# Nanobody variants against the Lon protease

The target is the proteolytic domain of Lon protease from Fervidobacterium nodosum.

Target sequence: KPMIGVTTGLAWTPNGGTTLYIESTLIPGNGGLIITGQLGDVMKESVRIALSLARKIVGDEYAEKFTKNDIHVHVPEGAVPKDGPSAGVTITTALVSVVKNIPVRNDIAMTGEITLRGRVLPVGGIKEKVMAAYRKGIYHVILPKKNEVDIEKVPEVVRTKMKFTFVETIEEVLEVALNE

Starting nanobody, numbered sequentially along the chain: EVQLVESGGGVVQPGGSLRLSCAASGFRVSIALMYWYRQAAGIERELIASINIEGITDYVDSVKGRFTISRDNSENTMYLQMNSLRAEDTGLYYCAKRQLPYIPGGGRYHPGSLVWGQGTLVTVSS

Folding the sequences together gives this model.
């Protein structure tokens, strides 16, 4: 079911693709950021980029939410190390969701690296990531526009059951993921 | 499905004001990049204003300072407040929302496009 602050991401490991959840919540506090789930340094930097971007996106009317709360970002399963930049769109979506109090669709998974200017960069492992979504019963995936060509690598039997939305900006991700 | 319905057009004297509404369904106006266009007789539609998820607005020079775009998230409606209207503002006014590129299951690639409302007529005359 759709949840506030919980976004489904896609990861690629040597053992294949997998889904992962990005969970975020606000806790009364004074502007701290808490990151848990055994994230590597690259992924921790992605969280910090996503926080800055989320603050810009939601605007000044939400500024108090950032100064009067700590933000906790957690990636279950905490004993499994995780790293890399490809969850940038996923983290940003979770943060905007929790700040604006808008649920994230639970029938969508996503992957993409995010820049401070809100651009979505291409990532690796598209075939494996799409297959992971399919195995989890998630049939709508949001992908970077520049990864369009990688859909050709996905077996036809999977492609015919999947919907793919291509994005160049974080705003485009949010339009699909937070639209309900 | 995405639908946009404009309303609020009418006949007004120069110097007057009107407020146009764009009622939206199938998406949240609060998280979409949306536009107002206008079309004078015999001319192509022109973009006149936009608003993004951040609430940042942009306007063409001819309407800056006179027109204000806004939205009401609880009514899922975008507005265009038009003040100090002039004869050259006469035309058919459209709201629009972008459709992202996608591939449906088992289907063909669909490039991005605009989804339009039907328009509402504004006439500025003595």
């Amino acid at each position: 079911k759709p949840m506030i602050g919980v976004t489904t991401g896609l990861a690629w490991t040597p053992n294949g693709g997998t889904t992962l959840y990005i969970e975020s919540t606000l806790i009364p506090g004074n502007g701290g950021l808490i990151i848990t789930g055994q994230l590597g340094d690259v992924m921790k930097e992605s969280v910090r980029i996503a926080l800055s971007l989320a603050r810009k996106i939601v605007g000044d009317e939400y500024a108090e939410k950032f100064t009067k709360n700590d933000i906790h970002v957690h990636v279950p399963e905490g004993a499994v190390p995780k790293d890399g930049p490809s969850a940038g769109v996923t983290i940003t979506t979770a943060l905007v969701s929790v700040v604006k109090n808008i649920p994230v669709r639970n029938d969508i998974a996503m992957t993409g690296e995010i820049t401070l200017r809100g651009r979505v960069l291409p990532v690796g492992g598209i075939k494996e990531k799409v297959m992971a979504a399919y195995r989890k019963g998630i049939y709508h995936v949001i992908l970077p526009k520049k990864n369009e060509v990688d859909i050709e690598k996905v077996p036809e039997v999977v492609r015919t059951k999947m919907k793919f939305t291509f994005v160049e900006t974080i705003e485009e991700v949010l339009e699909v993921a937070l639209n309900e | 499905e995405v639908q946009l319905v404009e309303s609020g057009g009418g006949v007004v004297q120069p110097g007057g004001s009107l407020r146009l509404s764009c009622a939206a369904s199938g998406f949240r106006v609060s998280i979409a990049l949306m536009y107002w266009y206008r079309q004078a007789a015999g001319i192509e539609r022109e973009l006149i204003a936009s608003i993004n998820i951040e609430g940042i607005t942009d306007y063409v020079d001819s309407v800056k300072g006179r027109f204000t775009i806004s939205r009401d998230n609880s009514e899922n409606t975008m507005y265009l407040q038009m003040n100090s209207l002039r004869a050259e503002d006469t035309g058919l006014y459209y709201c629009a929302k972008r459709q992202l590129p996608y591939i449906p299951g088992g289907g063909r690639y669909h490039p991005g496009s605009l989804v339009w409302g039907q328009g509402t007529l504004v006439t500025v005359s003595s």

None of these binders has been made or tested, so every structure and binding effect here is a prediction.

## Candidate 1

What happens on changing the binder's glycine 106 to tyrosine? This CDR3 glycine makes a backbone hydrogen bond with target Thr160.

Prediction: The candidate binds far more weakly than the start, which remains the incumbent. No reliable bound arrangement emerges. The loop may need glycine's flexibility or lack room for a ring.

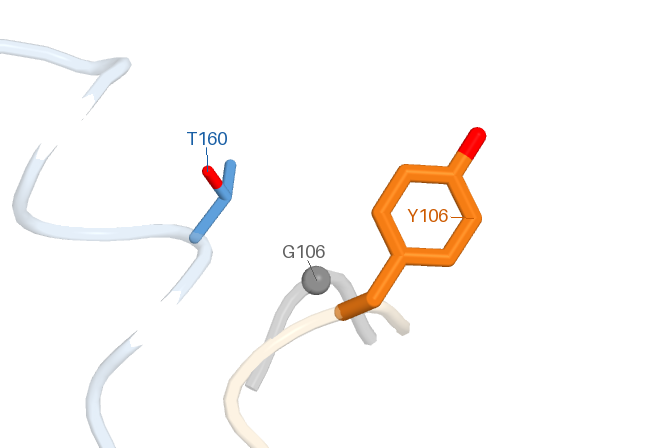
Glycine 106 to tyrosine near target Thr160, with the old residue gray, the new orange and the target blue. Each close-up shows one of several predicted models, with close polar atoms joined by dashes; the text goes by what most predictions agree on, which may be fewer bonds.

## Candidate 2

What about two CDR3 swaps, leucine 100 to lysine and tyrosine 109 to asparagine? The leucine rests against target Thr165 and Glu172, while the tyrosine touches target Phe166 and hydrogen-bonds to Glu148.

Prediction: Binding is expected to be far weaker, and the binder's placement is uncertain. Both swaps sacrifice nonpolar packing surface, but their effects cannot be separated.

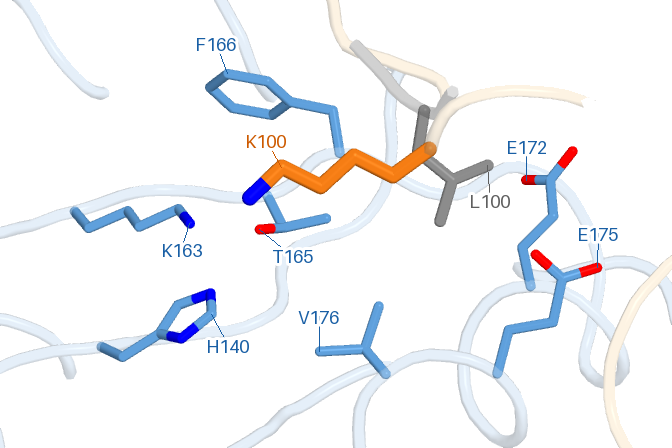
Leucine 100 to lysine, overlaid on the earlier pose, near target Thr165 and Glu172.

## Candidate 3

How does alanine 32 to lysine fare alongside tyrosine 109 to arginine? The CDR1 alanine touches target Glu175, and the tyrosine meets target Glu148 and Phe166.

Prediction: This pair is modelled to bind more weakly, with no dependable pose. Positive charges near glutamates seem complementary, but either long side chain might fit poorly.

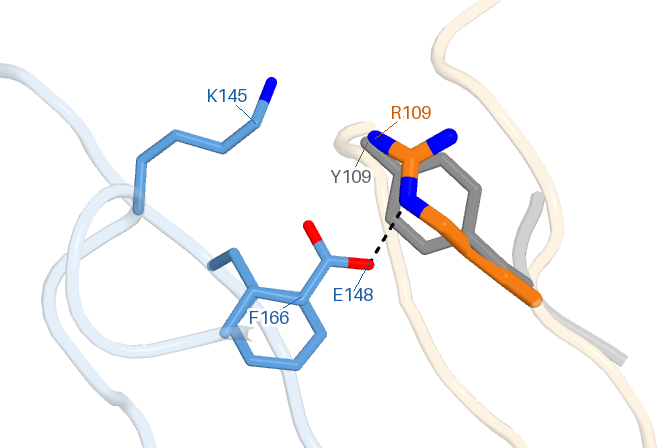
Tyrosine 109 to arginine beside target Lys145, Glu148 and Phe166.

## Candidate 4

What follows from arginine 98 to lysine plus proline 101 to threonine, both in CDR3? The arginine forms a salt bridge with target Glu172, and the proline's backbone hydrogen-bonds to that of target Phe166.

Prediction: Computed binding is far weaker, and no contacts can be trusted. Lysine preserves the charge, so the cost may lie in losing arginine's reach, proline's rigidity or both.

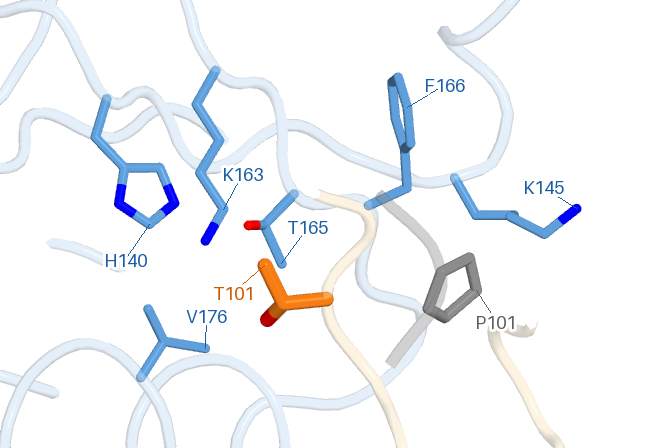
Proline 101 to threonine, overlaid on the earlier pose, near target Thr165 and Phe166.

## Candidate 5

What if the only swap is arginine 98 to glutamate, replacing a salt-bridge partner of target Glu172?

Prediction: The nanobody is predicted to bind far more weakly and finds no convincing pose. Its new negative charge probably repels the acidic target helix.

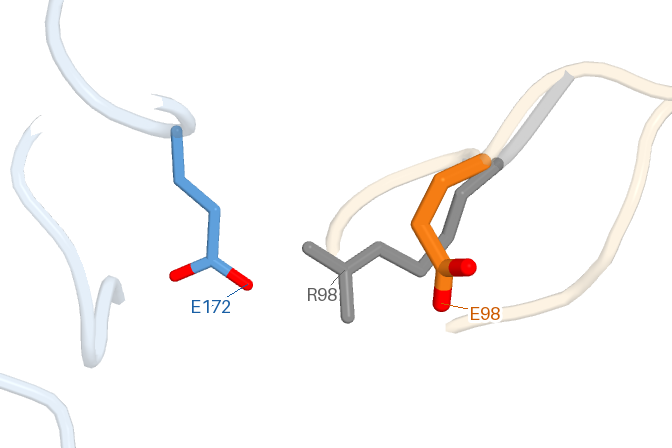
Arginine 98 to glutamate beside target Glu172.

## Candidate 6

What does serine 30 to glycine do? This CDR1 serine has no lasting contact with the target.

Prediction: The candidate is expected to bind more tightly and becomes the incumbent. Gly30 also stays clear of the target, but binder Phe27 now reaches target Asn179, and binder Ile31 reaches target Lys100 and Ile102. Some contacts elsewhere lapse. A more flexible backbone may let the loop settle differently.

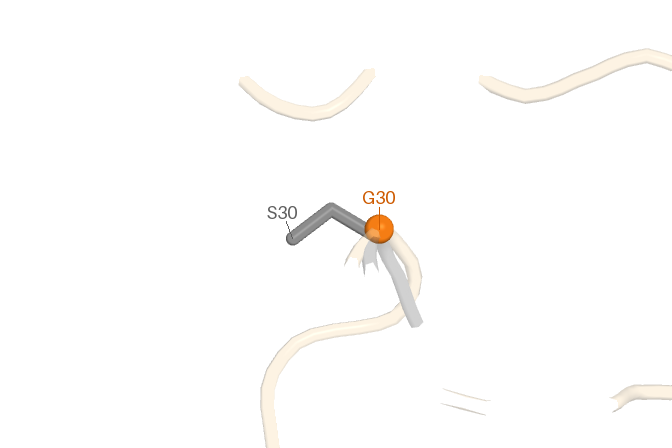
Serine 30 to glycine, with no target residue near enough to draw.

## Candidate 7

How does the binder respond to proline 101 to phenylalanine, where its backbone bonds to target Phe166?

Prediction: Modelled binding is far weaker, with no well-defined complex. Phenylalanine is bulkier and lacks the backbone constraint that probably helps align CDR3 with the target strand.

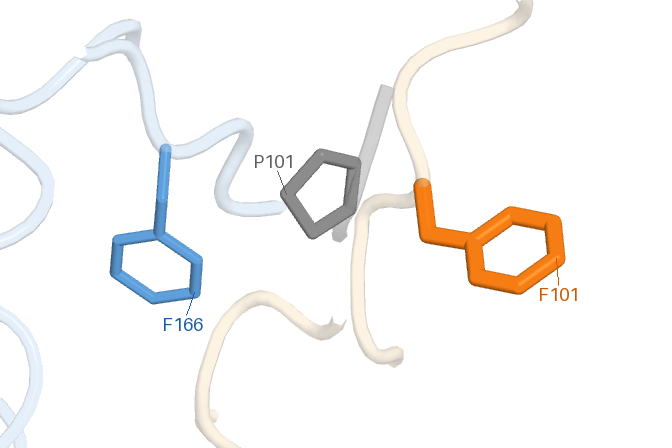
Proline 101 to phenylalanine, overlaid on the earlier pose, beside target Phe166.

## Candidate 8

What comes of tyrosine 109 to phenylalanine? In the incumbent, this tyrosine hydrogen-bonds to target Lys145 and lies against target Glu148 and Phe166.

Prediction: The variant is predicted to bind more weakly. Its ring only grazes target Glu148, and the hydrogen bond is gone, suggesting that the hydroxyl holds the ring in place.

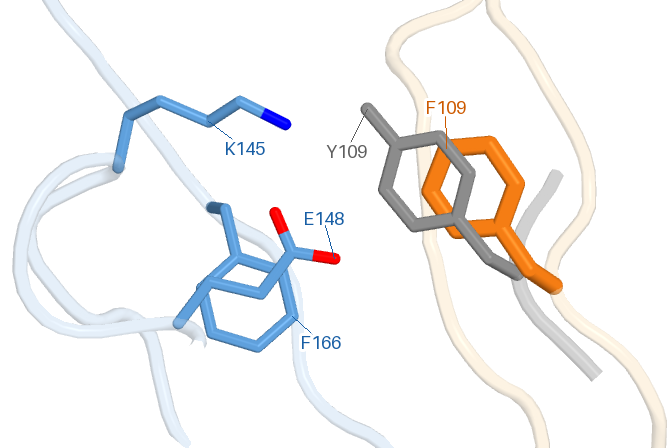
Tyrosine 109 to phenylalanine among target Lys145, Glu148 and Phe166.

## Candidate 9

What about proline 101 to serine, a small polar residue at the backbone link to target Phe166?

Prediction: Far weaker binding is computed, without a reliable pose. Since both small and large replacements do badly, losing proline's ring is a likelier cause than crowding.

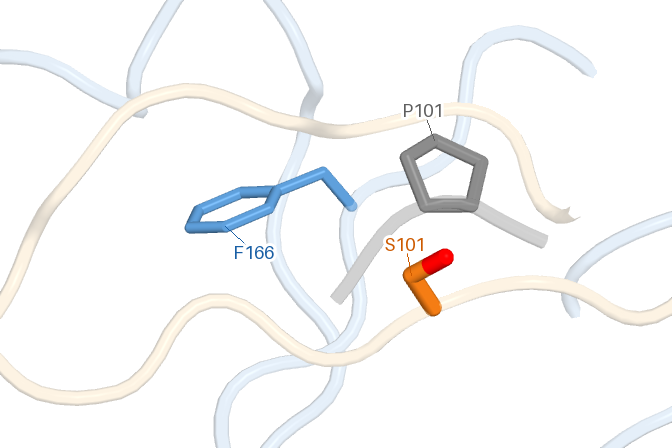
Proline 101 to serine, overlaid on the earlier pose, beside target Phe166.

## Candidate 10

What is the effect of proline 104 to aspartate? This CDR3 proline only brushes target Met162 and Lys163.

Prediction: The design is modelled to bind more tightly and takes over as incumbent. Asp104 brushes the same residues, and binder Ile53 regains contact with target Leu174, while hydrogen bonds to target Lys145, Thr160 and Phe166 disappear. These contacts do not explain the gain.

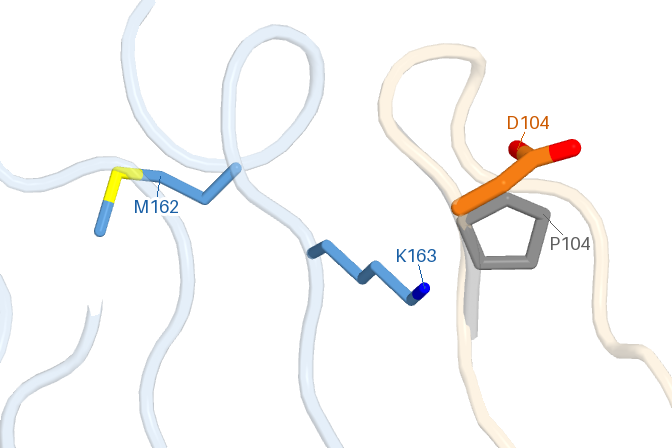
Proline 104 to aspartate near target Met162 and Lys163.

## Candidate 11

How do glutamate 54 to arginine and arginine 98 to glutamine work together? The CDR2 glutamate touches target Ile57 and pairs with Lys56, but sits near the target's like-charged Glu171. Binder Arg98 forms salt bridges with target Glu172 and Glu175.

Prediction: Expected binding is about the same, so the incumbent stays. Arg54 lies against target Lys56 and Ile57, and Gln98 hydrogen-bonds to target Glu172. Relief from repulsion at position 54 may offset the lost salt bridges.

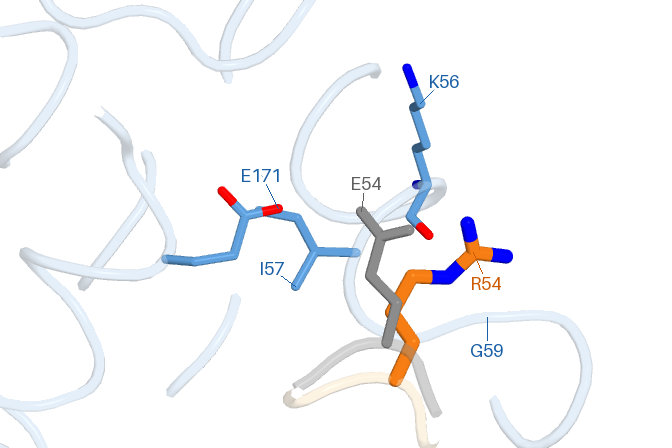
Glutamate 54 to arginine near target Lys56, Ile57 and Glu171.

## Candidate 12

What results from arginine 98 to leucine with leucine 100 to tyrosine? The arginine pairs with target Glu172 and Glu175, and the original leucine contacts target Thr165 and Glu172.

Prediction: The combination is predicted to bind far more weakly, and its pose is unresolved. Leucine at 98 offers the glutamates no polar partner, and tyrosine may crowd its site. Either could be responsible.

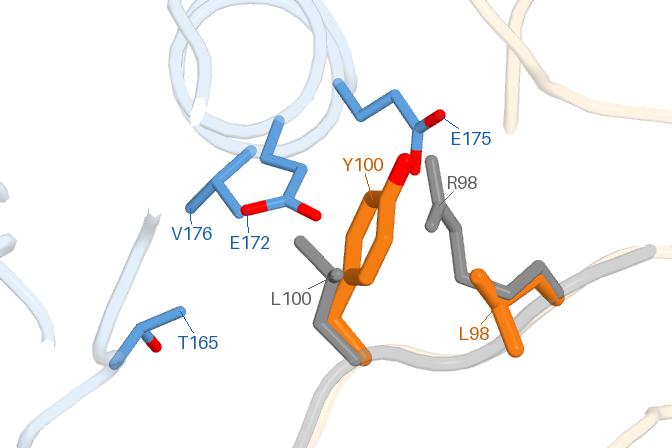
Arginine 98 to leucine and leucine 100 to tyrosine, overlaid on the earlier pose, near target Thr165, Glu172 and Glu175.

## Candidate 13

What happens with isoleucine 31 to arginine and proline 101 to valine? The CDR1 isoleucine nestles among target Lys100, Ile102, Leu174, Leu178 and Asn179. The proline now only skims target Thr165 and Phe166.

Prediction: Computed binding is far weaker, with no credible placement. Arginine brings charge into a largely hydrophobic patch, though the earlier proline swaps suggest that losing Pro101 could suffice.

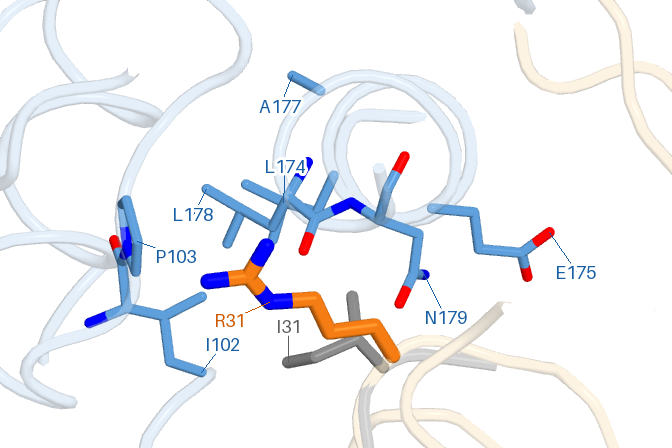
Isoleucine 31 to arginine, overlaid on the earlier pose, near target Ile102, Leu174 and Leu178.

## Candidate 14

What if phenylalanine 27 to leucine accompanies glutamate 54 to arginine? The CDR1 phenylalanine rests on target Asn179, and the glutamate contacts target Lys56 and Ile57, close to Glu171.

Prediction: Tighter binding is expected, and both swaps enter the incumbent. Leu27 hardly reaches target Asn179. Arg54 keeps the Ile57 contact, although it is near the target's positive Lys56, and binder Pro101 recovers its backbone bond. Removing repulsion with target Glu171 may help, but neither swap is tried alone.

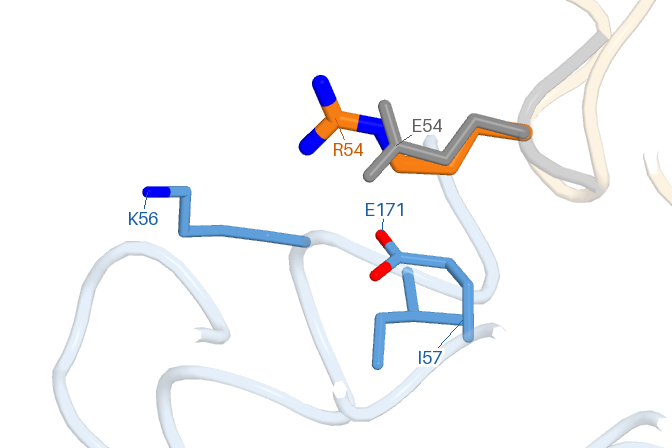
Glutamate 54 to arginine beside target Lys56, Ile57 and Glu171.

## Candidate 15

How does glycine 105 to tryptophan fare? This CDR3 glycine lightly touches target Thr160, Lys161 and Met162.

Prediction: Modelled binding is essentially unchanged, and the swap is not kept. Tryptophan lies against target Met162 and Lys163, so there seems to be room for bulk but little reward for it.

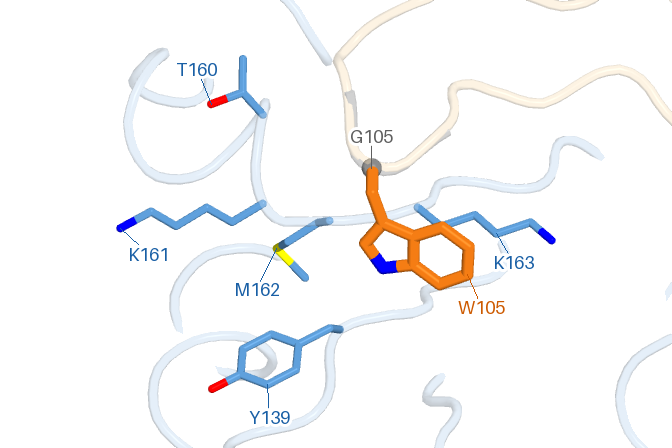
Glycine 105 to tryptophan near target Thr160, Lys161, Met162 and Lys163.

## Candidate 16

What about alanine 32 to asparagine together with glycine 105 to proline? The alanine contacts target Glu175, and the glycine skims target Thr160 through Met162.

Prediction: This candidate is predicted to bind more tightly and becomes the incumbent. Asn32 stays against target Glu175 and Pro105 settles on target Met162 and Lys163, while binder Lys97 loses its salt bridge to Glu175. Tryptophan touches the same pair without benefit, so proline may act by stiffening the loop, but the gain could also come from asparagine.

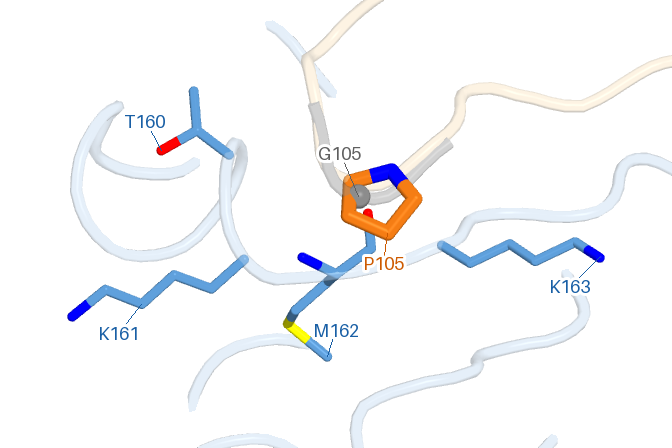
Glycine 105 to proline near target Thr160, Lys161, Met162 and Lys163.

## Candidate 17

What does leucine 27 to arginine do, at a CDR1 position that just grazes target Asn179 and Glu180?

Prediction: The variant is computed to bind far more weakly. Arg27 finds no stable partner. Neighboring binder Arg28 leaves target Ile102 and Leu178 for target Asp107 and the like-charged Arg105, suggesting that the added charge displaces CDR1.

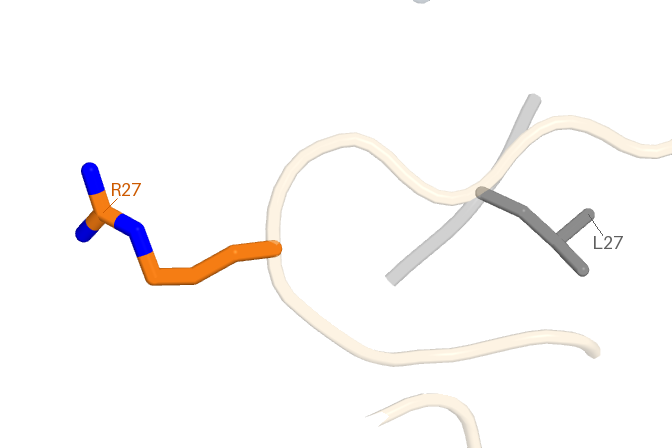
Leucine 27 to arginine, with the old binder overlaid on the new pose and no target residue near enough to draw.

## Which design comes out ahead?

Candidate 16 is the overall best and is predicted to bind far more tightly than the start. It carries Leu27, Gly30, Asn32, Arg54, Asp104 and Pro105, and its interface is modelled with confidence.

Final sequence: EVQLVESGGGVVQPGGSLRLSCAASGLRVGINLMYWYRQAAGIERELIASINIRGITDYVDSVKGRFTISRDNSENTMYLQMNSLRAEDTGLYYCAKRQLPYIDPGGRYHPGSLVWGQGTLVTVSS

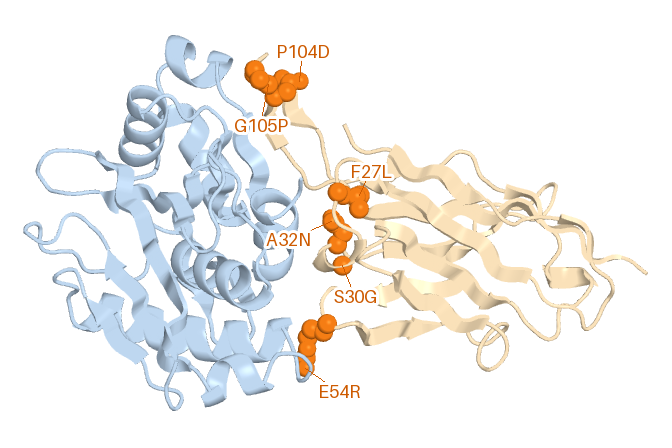
The final complex, with the target pale blue, the binder pale orange and side chains that differ from the start as orange spheres.

## What does this target want from a binder?

The predictions favor a CDR3 that runs along the target strand, with binder Pro101 and Ile103 making backbone bonds to target Phe166 and Phe164, and binder Leu100 against target Thr165. Target Glu172 and Glu175 suit a hydrogen-bond donor at binder position 98, preferably arginine. Binder Tyr109 supplies a hydroxyl for target Lys145.

In CDR1, they favor flexible Gly30 and hydrophobic Ile31, the latter against target Ile102, Leu174 and Leu178. Elsewhere in the binder, Asp104 helps on its own, whereas Leu27 with Arg54, and Asn32 with Pro105, are supported only as pairs.

The predictions argue against replacing the binder's Pro101, reversing the charge at 98, removing the hydroxyl at 109, or placing tyrosine at 106 or arginine at 27.